Substitutions in a nanobody against a Leptonema putative lipoprotein

The target is a putative lipoprotein from Leptonema, or possibly one domain of it: MARILVLAILTLLFTACHDPVEQKCLKICDKVVQCAASDQGAELQTRVRISCMDGCTIHQADILECYNENMECETLGKCMFNAIMSQY

The starting nanobody, numbered sequentially rather than by an antibody scheme, is: QVQLVESGGGLVQAGGSLRLSCAASGRTAFINQIGWFRQAPGKEREIVGAIIIRSGSTYYADSVRGRVTISRDYAQNTVYLQMNSLKPEDTAVYYCAALVFFLIPFSLREDEYYYWGQGTQVTVSS

This is the structural model for those sequences.
């Protein structure tokens, strides 16, 4: 019982640490929050992060066609909108 | 980080027209939509209409449908509210507000808008 539980916990932790789509989106969305909402309280920053993570995990391939780590906020905004919101 | 400034308010006769402007500055790339709201004396603030900035898609409240047009000049970071056939009941302070990076287009709830202008007075005389 204890070994099975420990293996299950380790497997869950290992899986979370090795989700490369989530890890890339966490970095991208940290920058999005900084650009879009850094002057706002935690409520808006959390909502922006959640919305960004939703869009990023679905549309990561499209985001990566325009994204780079050194983007200014203006170009990041265009990149994220075009990749996530193009159907609107 | 985002500033909104309304302009174009004033006194106009009933049946007349007026164009309001909402100039956005700062980190505007993450503004998804601009909403126009109004508050008449003694009344709750209400939505007039909204525009998704990048697509130009618009929504209008039933009370103004057919009499107002929302448009944008994307290059100038400016949104316009053209009001025609003005009535005395259109007298209000008009506000523009920004909805930032949400995947919920055309939200009509004012608590979804986190940046607000200071407002511009529109007075329609009979």
């Amino acid at each position: 019982m204890a070994r099975i539980l420990v293996l299950a916990i380790l497997t869950l932790l290992f899986t979370a640490c090795h989700d490369p789509v989530e890890q890339k989106c966490l970095k991208i969305c940290d920058k999005v929050v900084q650009c879009a909402a850094s002057d706002q309280g935690a409520e808006l920053q959390t909502r922006v992060r959640i919305s960004c993570m939703d869009g990023c995990t679905i549309h990561q391939a499209d985001i990566l066609e325009c994204y780079n780590e050194n983007m200014e906020c203006e170009t990041l905004g265009k990149c994220m909108f075009n990749a996530i919101m193009s159907q609107y | 980080q985002v500033q909104l400034v309304e302009s174009g308010g004033g006194l106009v006769q009933a049946g007349g027209s007026l164009r309001l402007s909402c100039a956005a500055s700062g980190r505007t790339a993450f503004i998804n939509q601009i909403g126009w709201f109004r508050q008449a004396p003694g009344k709750e603030r209400e939505i007039v209409g909204a525009i998704i900035i990048r697509s130009g898609s618009t929504y209008y409240a039933d009370s103004v449908r057919g009499r107002v047009t929302i448009s944008r000049d994307y290059a100038q970071n400016t949104v316009y509210l053209q009001m025609n056939s003005l009535k005395p009941e259109d007298t209000a302070v008009y506000y523009c507000a920004a909805l930032v990076f949400f995947l919920i287009p055309f939200s009509l709830r004012e608590d979804e808008y986190y940046y607000w202008g200071q407002g511009t007075q529109v007075t329609v005389s009979s």

All structures and binding effects here are model predictions, and experiments might show otherwise.

1. The F102I/I104R variant's engagement with the target likely intensifies relative to the starting design. In CDR3, F102 only grazes the target, whereas the smaller, branched I102 rests against target R47. R104 replaces a residue with no lasting contact and brings its positive charge close to that same arginine, normally an unfavorable arrangement. Better packing may outweigh the repulsion, although the two effects are not separated. Both substitutions are kept, and this variant becomes the reference, the best design so far.

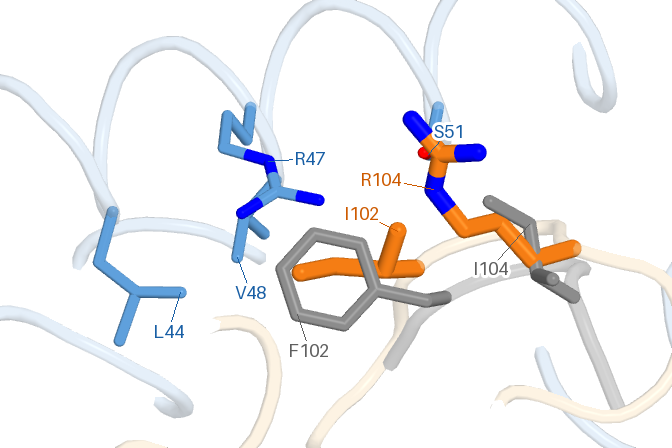
F102I and I104R near target L44, R47, V48 and S51, with old side chains in gray, new ones in orange and target residues in blue. Each close-up shows one of several predicted models, with close polar atoms joined by dashes; the discussion ignores those that don't recur across predictions.

2. In this binder, the CDR2 pair I52R and R54G is predicted to boost binding. I52 hardly reaches target Y88, but the longer R52 lies against it and hydrogen-bonds to its backbone. G54 gives up the arginine's contacts with target F81 and N82, while neighboring binder I53 settles onto F81. Glycine's flexibility may help the loop seat itself. Both substitutions enter the reference.

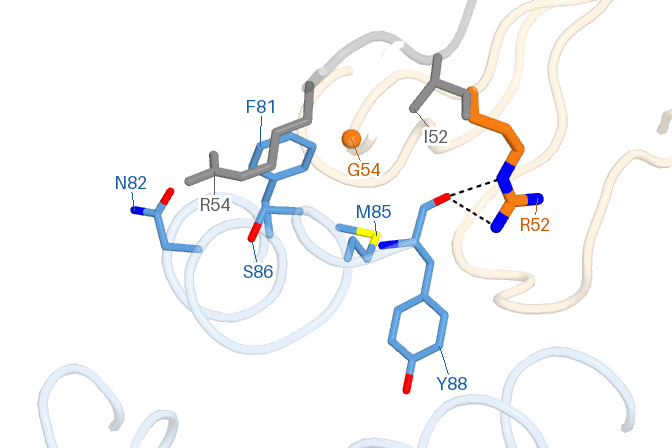
I52R and R54G with target F81, N82, M85, S86 and Y88.

3. When you put G54P and S107T into the binder, predicted affinity for the target falls. P54 adds contact with target M85, but binder I53 leaves target F81 and binder S55 loses its hydrogen bond to the target's Y88 backbone. Proline's rigid ring may hold CDR2 in a less suitable shape. In CDR3, T107 loses the serine's faint contact with target R47. Neither substitution is kept.

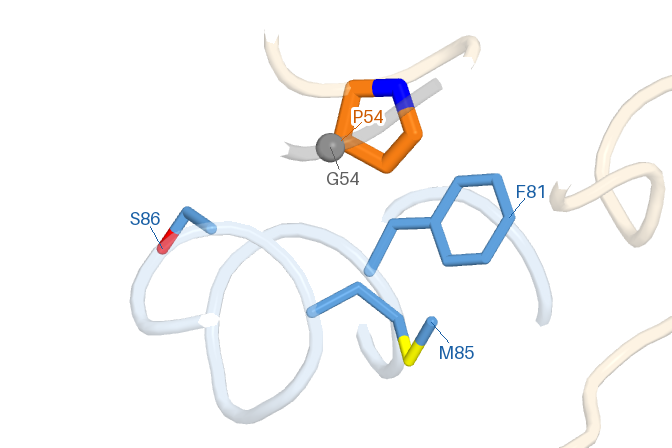
G54P with target F81, M85 and S86.

4. The predicted affinity conferred by L103F and Y114F, both in CDR3, trails that of the reference. The bulkier F103 reaches target G55 but loses the leucine's contact with Y88 and its backbone hydrogen bond to S51. F114 still lies against target Q40 and L44, but lacks the tyrosine's hydrogen bonds to R47 and, through the backbone, to Q40. Retaining nonpolar contact apparently does not make up for these losses, and the reference stands.

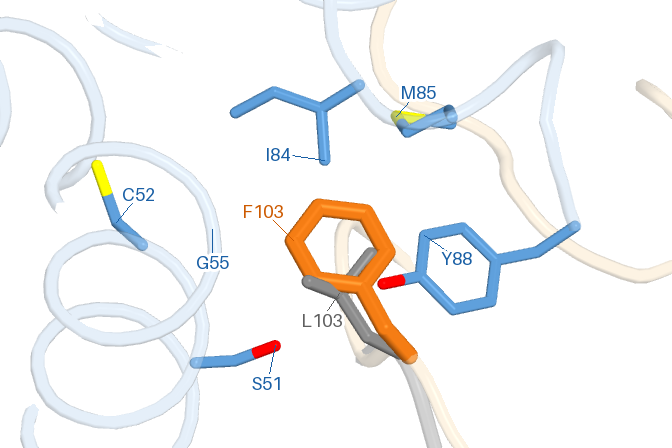
L103F among target S51, C52, G55, I84, M85 and Y88.

5. The I102R/Y115L variant's engagement with the target likely fades. I102 sits against target R47 and V48, a poor setting for another positive charge, and R102 makes no lasting contact. At the end of CDR3, Y115 lies against target D39 and Q40 and hydrogen-bonds to D39 and the A36 backbone. Leucine, with neither ring nor hydroxyl, keeps none of this, and the binder's framework residue Q1 also lets go of target S38 and D39. Both substitutions are discarded.

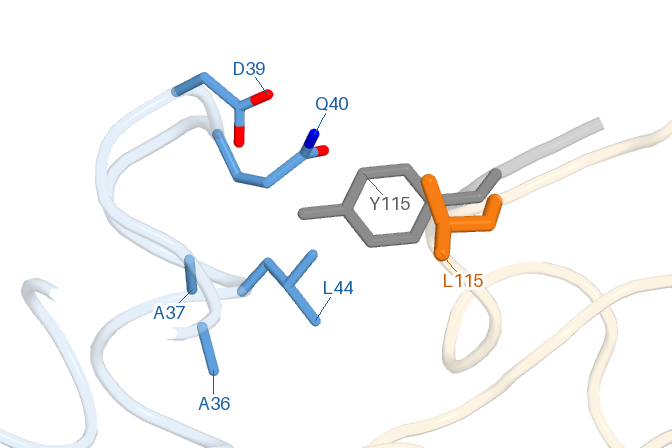
Y115L with target A36, A37, D39, Q40 and L44.

6. In this binder, G54A with Y114N is predicted to reduce binding sharply. A54 gains contact with target F81 and S86, but binder S55 again loses its bond to the target's Y88 backbone. N114 retains only the contact with target L44, giving up the tyrosine's interactions with Q40 and R47. Asparagine is polar, but probably too short to span this site. The reference is unchanged.

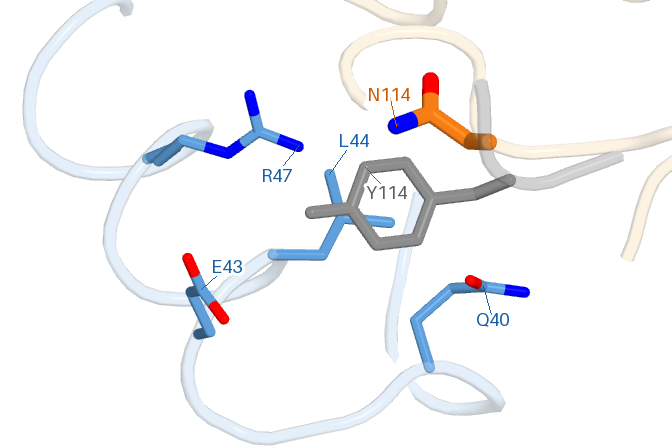
Y114N with target Q40, E43, L44 and R47.

7. When you put G54L and L103P into the binder, expected affinity for the target falls. L54 meets target F81 and S86, while binder I53 loses its place on F81. P103 stays against target S51, M85 and Y88 but no longer reaches I84. The backbone hydrogen bond to target S51 also disappears, consistent with proline having no amide hydrogen to donate. Neither substitution is retained.

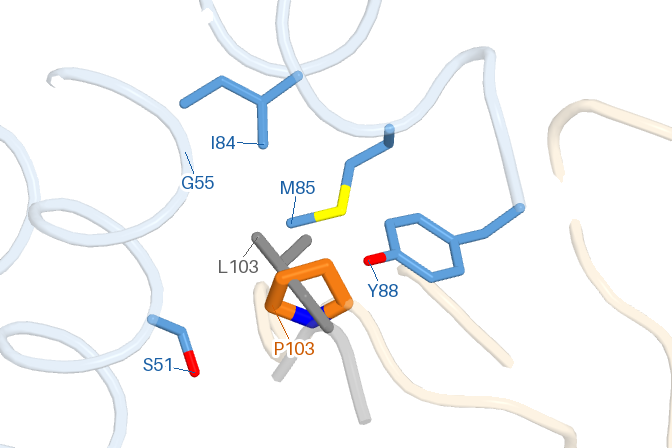
L103P among target S51, G55, I84, M85 and Y88.

8. The modelled affinity conferred by V100I and Y114N trails that of the reference. In CDR3, I100 touches target A36 just as valine does, so its extra carbon finds no new partner. N114 again keeps target L44 and loses Q40 and R47, making it the likelier cause. The decline is smaller than in variant 6, so the accompanying substitution also seems to matter. The reference stands.

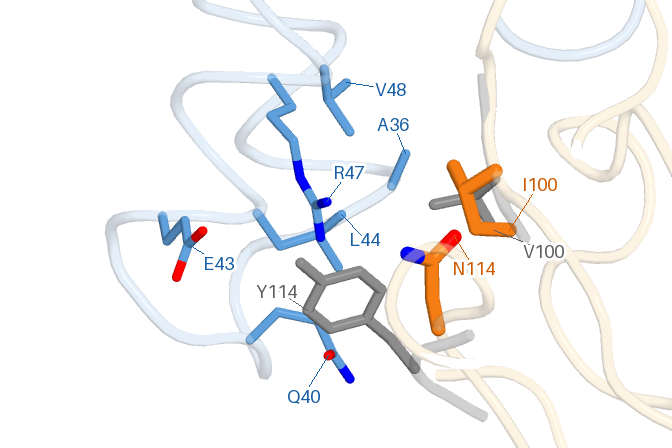
V100I and Y114N with target A36, Q40, E43, L44, R47 and V48.

9. The I53L/G54N variant's engagement with the target likely fades a great deal. Leucine is the same size as isoleucine but branches farther from the backbone, and L53 loses contact with target F81. N54 gains a hydrogen bond to the target's M85 backbone, while binder S55 loses its bond to Y88. CDR2 appears sensitive to shape in a way that a new polar contact does not offset. Both substitutions are dropped.

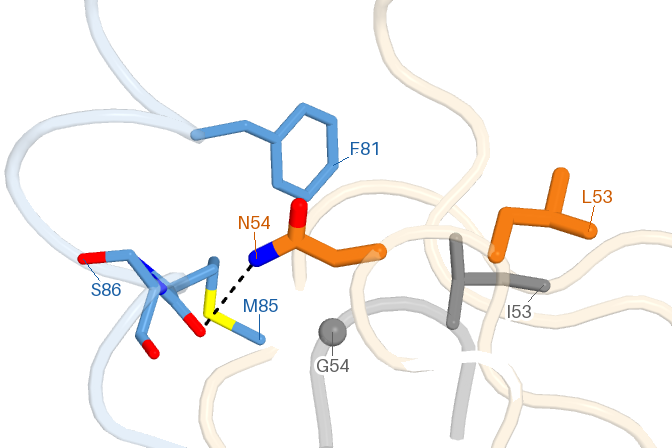
I53L and G54N with target F81, M85 and S86.

10. In this binder, R27L with G54K is expected to reduce binding. In CDR1, L27 preserves the arginine's packing against target C35 and C73, but its side chain cannot supply the hydrogen bond to the C35 backbone. K54 bonds to target N82 and touches S86, yet binder I53 once more leaves target F81. Either loss could contribute, and the reference keeps R27 and G54.

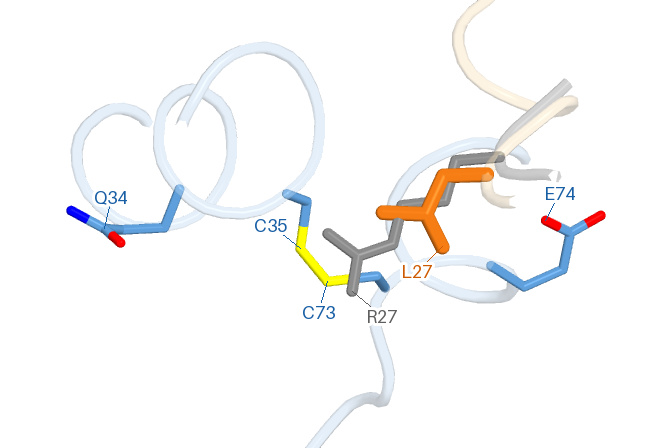
R27L with target Q34, C35, C73 and E74.

11. When you put N32Y and Y115S into the binder, predicted affinity for the target falls steeply. The binder's Y32, in CDR1, rests on target M85, which the asparagine only brushes. S115 has a hydroxyl but lacks tyrosine's reach, and it loses target A36, D39 and Q40. As in variant 5, binder Q1 loses its hydrogen bonds to target S38 and D39, suggesting that Y115 helps position the nanobody's N-terminus. Neither substitution is kept.

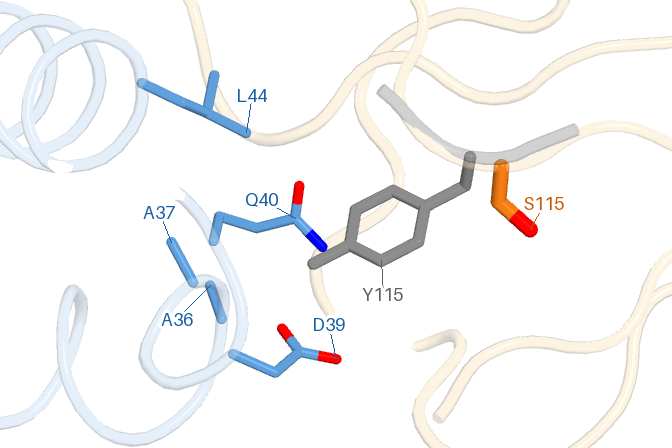
Y115S with target A36, A37, D39, Q40 and L44.

12. The predicted affinity conferred by N32S and S107N exceeds that of the reference. Both exchange one small polar residue for another at the edge of the interface. Before and after, binder position 32 only skims target M85, and position 107 only skims target R47. Binder L103 even loses its packing against target S51, so the contacts do not explain the gain. This variant becomes the reference.

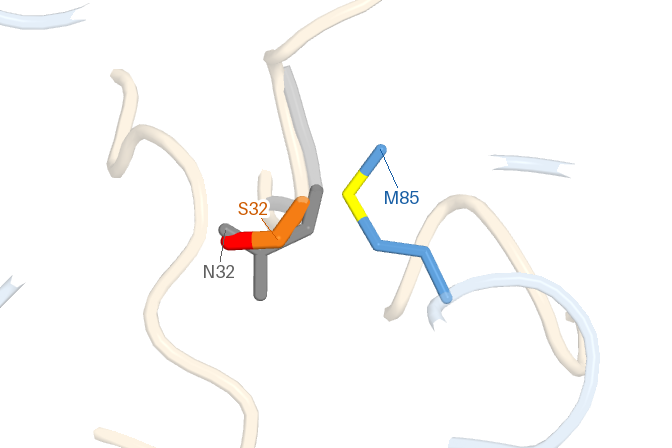
N32S beside target M85.

13. The L103I/Y114T variant's engagement with the target likely fades markedly. I103 keeps the backbone bond to target S51 and the contacts with I84 and Y88, but loses M85. In the current reference, Y114 lies against target Q40 and L44 and hydrogen-bonds to E43, whereas T114 retains only Q40. Both new side chains branch close to the backbone and seem to cover their sites less fully. Both are discarded.

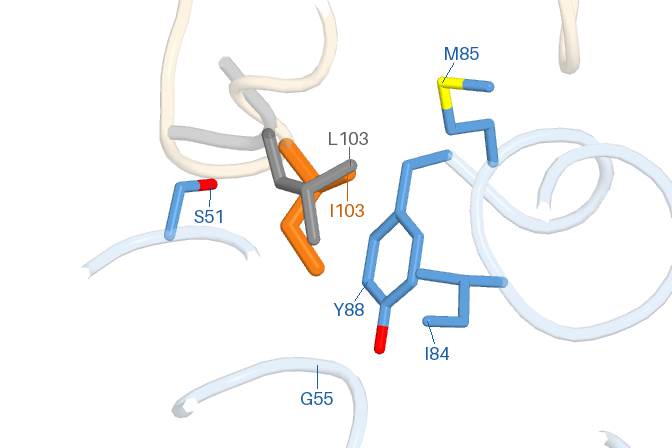
L103I among target S51, G55, I84, M85 and Y88.

14. In this binder, R52L with R104K is predicted to reduce binding. Both arginines of the reference lie against target Y88. L52 maintains that contact, but K104 has no lasting partner despite carrying the same charge as arginine. The flat guanidinium group may suit an aromatic neighbor better than either replacement does. Both arginines stay.

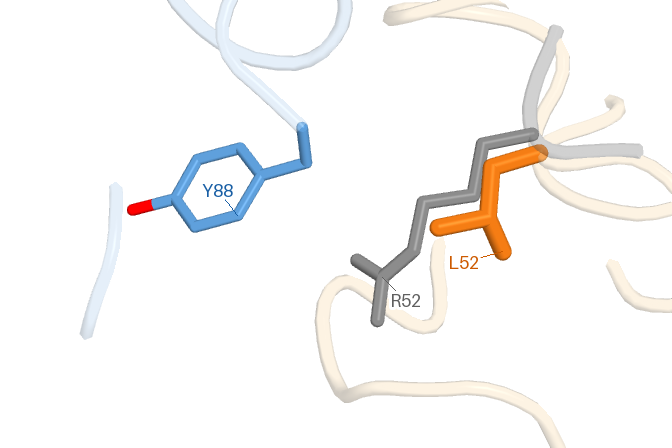
R52L beside target Y88.

15. When you put F101Q and Y114S into the binder, expected affinity for the target drops substantially. F101, in CDR3, occupies a hydrophobic patch formed by target V32, V48, C52, M80 and M85, and its backbone hydrogen-bonds to S51. The polar Q101 merely rests against S51, abandoning that patch. S114 holds target Q40 but loses L44 and E43. Removing either aromatic ring could be costly, and the reference keeps both.

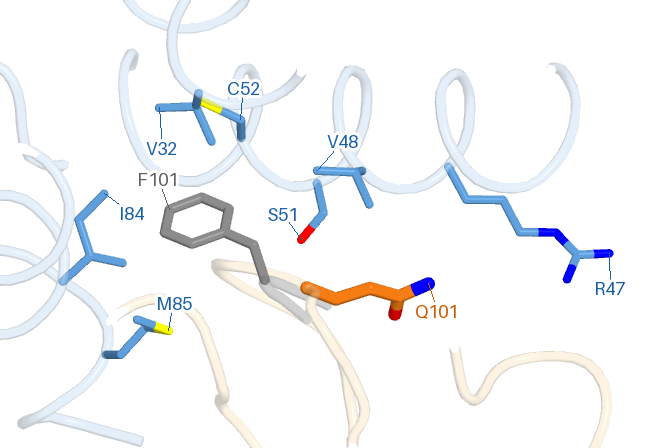
F101Q among target V32, R47, V48, S51, C52, I84 and M85.

16. The predicted affinity conferred by F30Q and I53L falls far short of that of the reference. F30, in CDR1, nestles among target V32, C35, A36, L76 and G77, a nonpolar surface ill suited to glutamine, while binder I53 rests on target F81. The variant cannot be placed reliably on the target, so its contacts are unknown. Losing the ring is a plausible cause, but I53L also accompanies the large decline in variant 9. Neither substitution is kept.

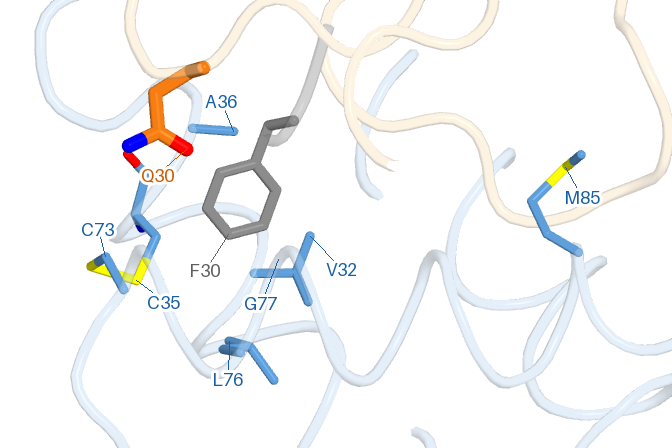
F30Q with target V32, C35, A36, C73, L76, G77 and M85.

The best design overall is variant 12, which carries N32S, I52R, R54G, F102I, I104R and S107N. It is predicted to bind far better than the starting design, and its interface is modelled with confidence.

Its sequence is: QVQLVESGGGLVQAGGSLRLSCAASGRTAFISQIGWFRQAPGKEREIVGAIRIGSGSTYYADSVRGRVTISRDYAQNTVYLQMNSLKPEDTAVYYCAALVFILRPFNLREDEYYYWGQGTQVTVSS

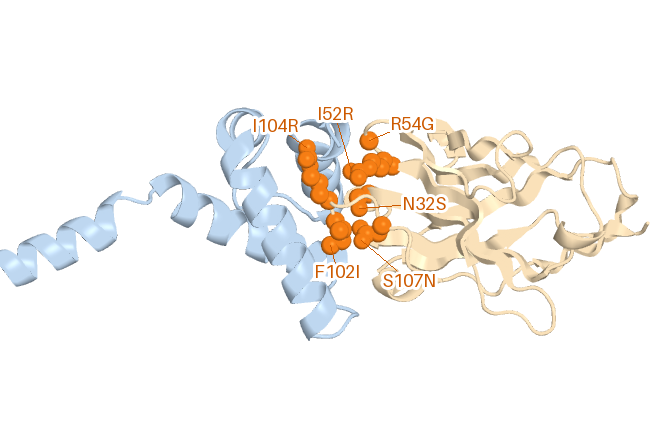
The final complex, with the target in pale blue, the binder in pale orange and side chains that differ from the start as orange spheres.

Because the substitutions come in pairs, preferences at single positions are inferences. The predictions favor a hydrophobic core of binder F30 against target V32, C35, A36 and L76, and binder F101 against target V32, V48, C52, M80 and M85. Beside these, they favor isoleucine at binder position 102 for target R47 and V48, leucine at 103 for I84, M85 and Y88, and isoleucine at 53 for F81.

Around that core, the predictions favor long side chains that can both pack and hydrogen-bond. These are binder Y114 at target Q40, E43 and L44, Y115 at A36, D39 and Q40, R27 at C35, and R52 and R104 at Y88. Binder Q1's bonds to target S38 and D39 and binder E112's salt bridge to target R47 also persist in the best design. Glycine is favored at binder position 54, since every variant replacing it fares worse even though the new side chain finds contacts.

The predictions argue against polar replacements for the two core phenylalanines, shortening either tyrosine or removing its hydroxyl, arginine at 102, and reshaping the side chains at 53 and 103.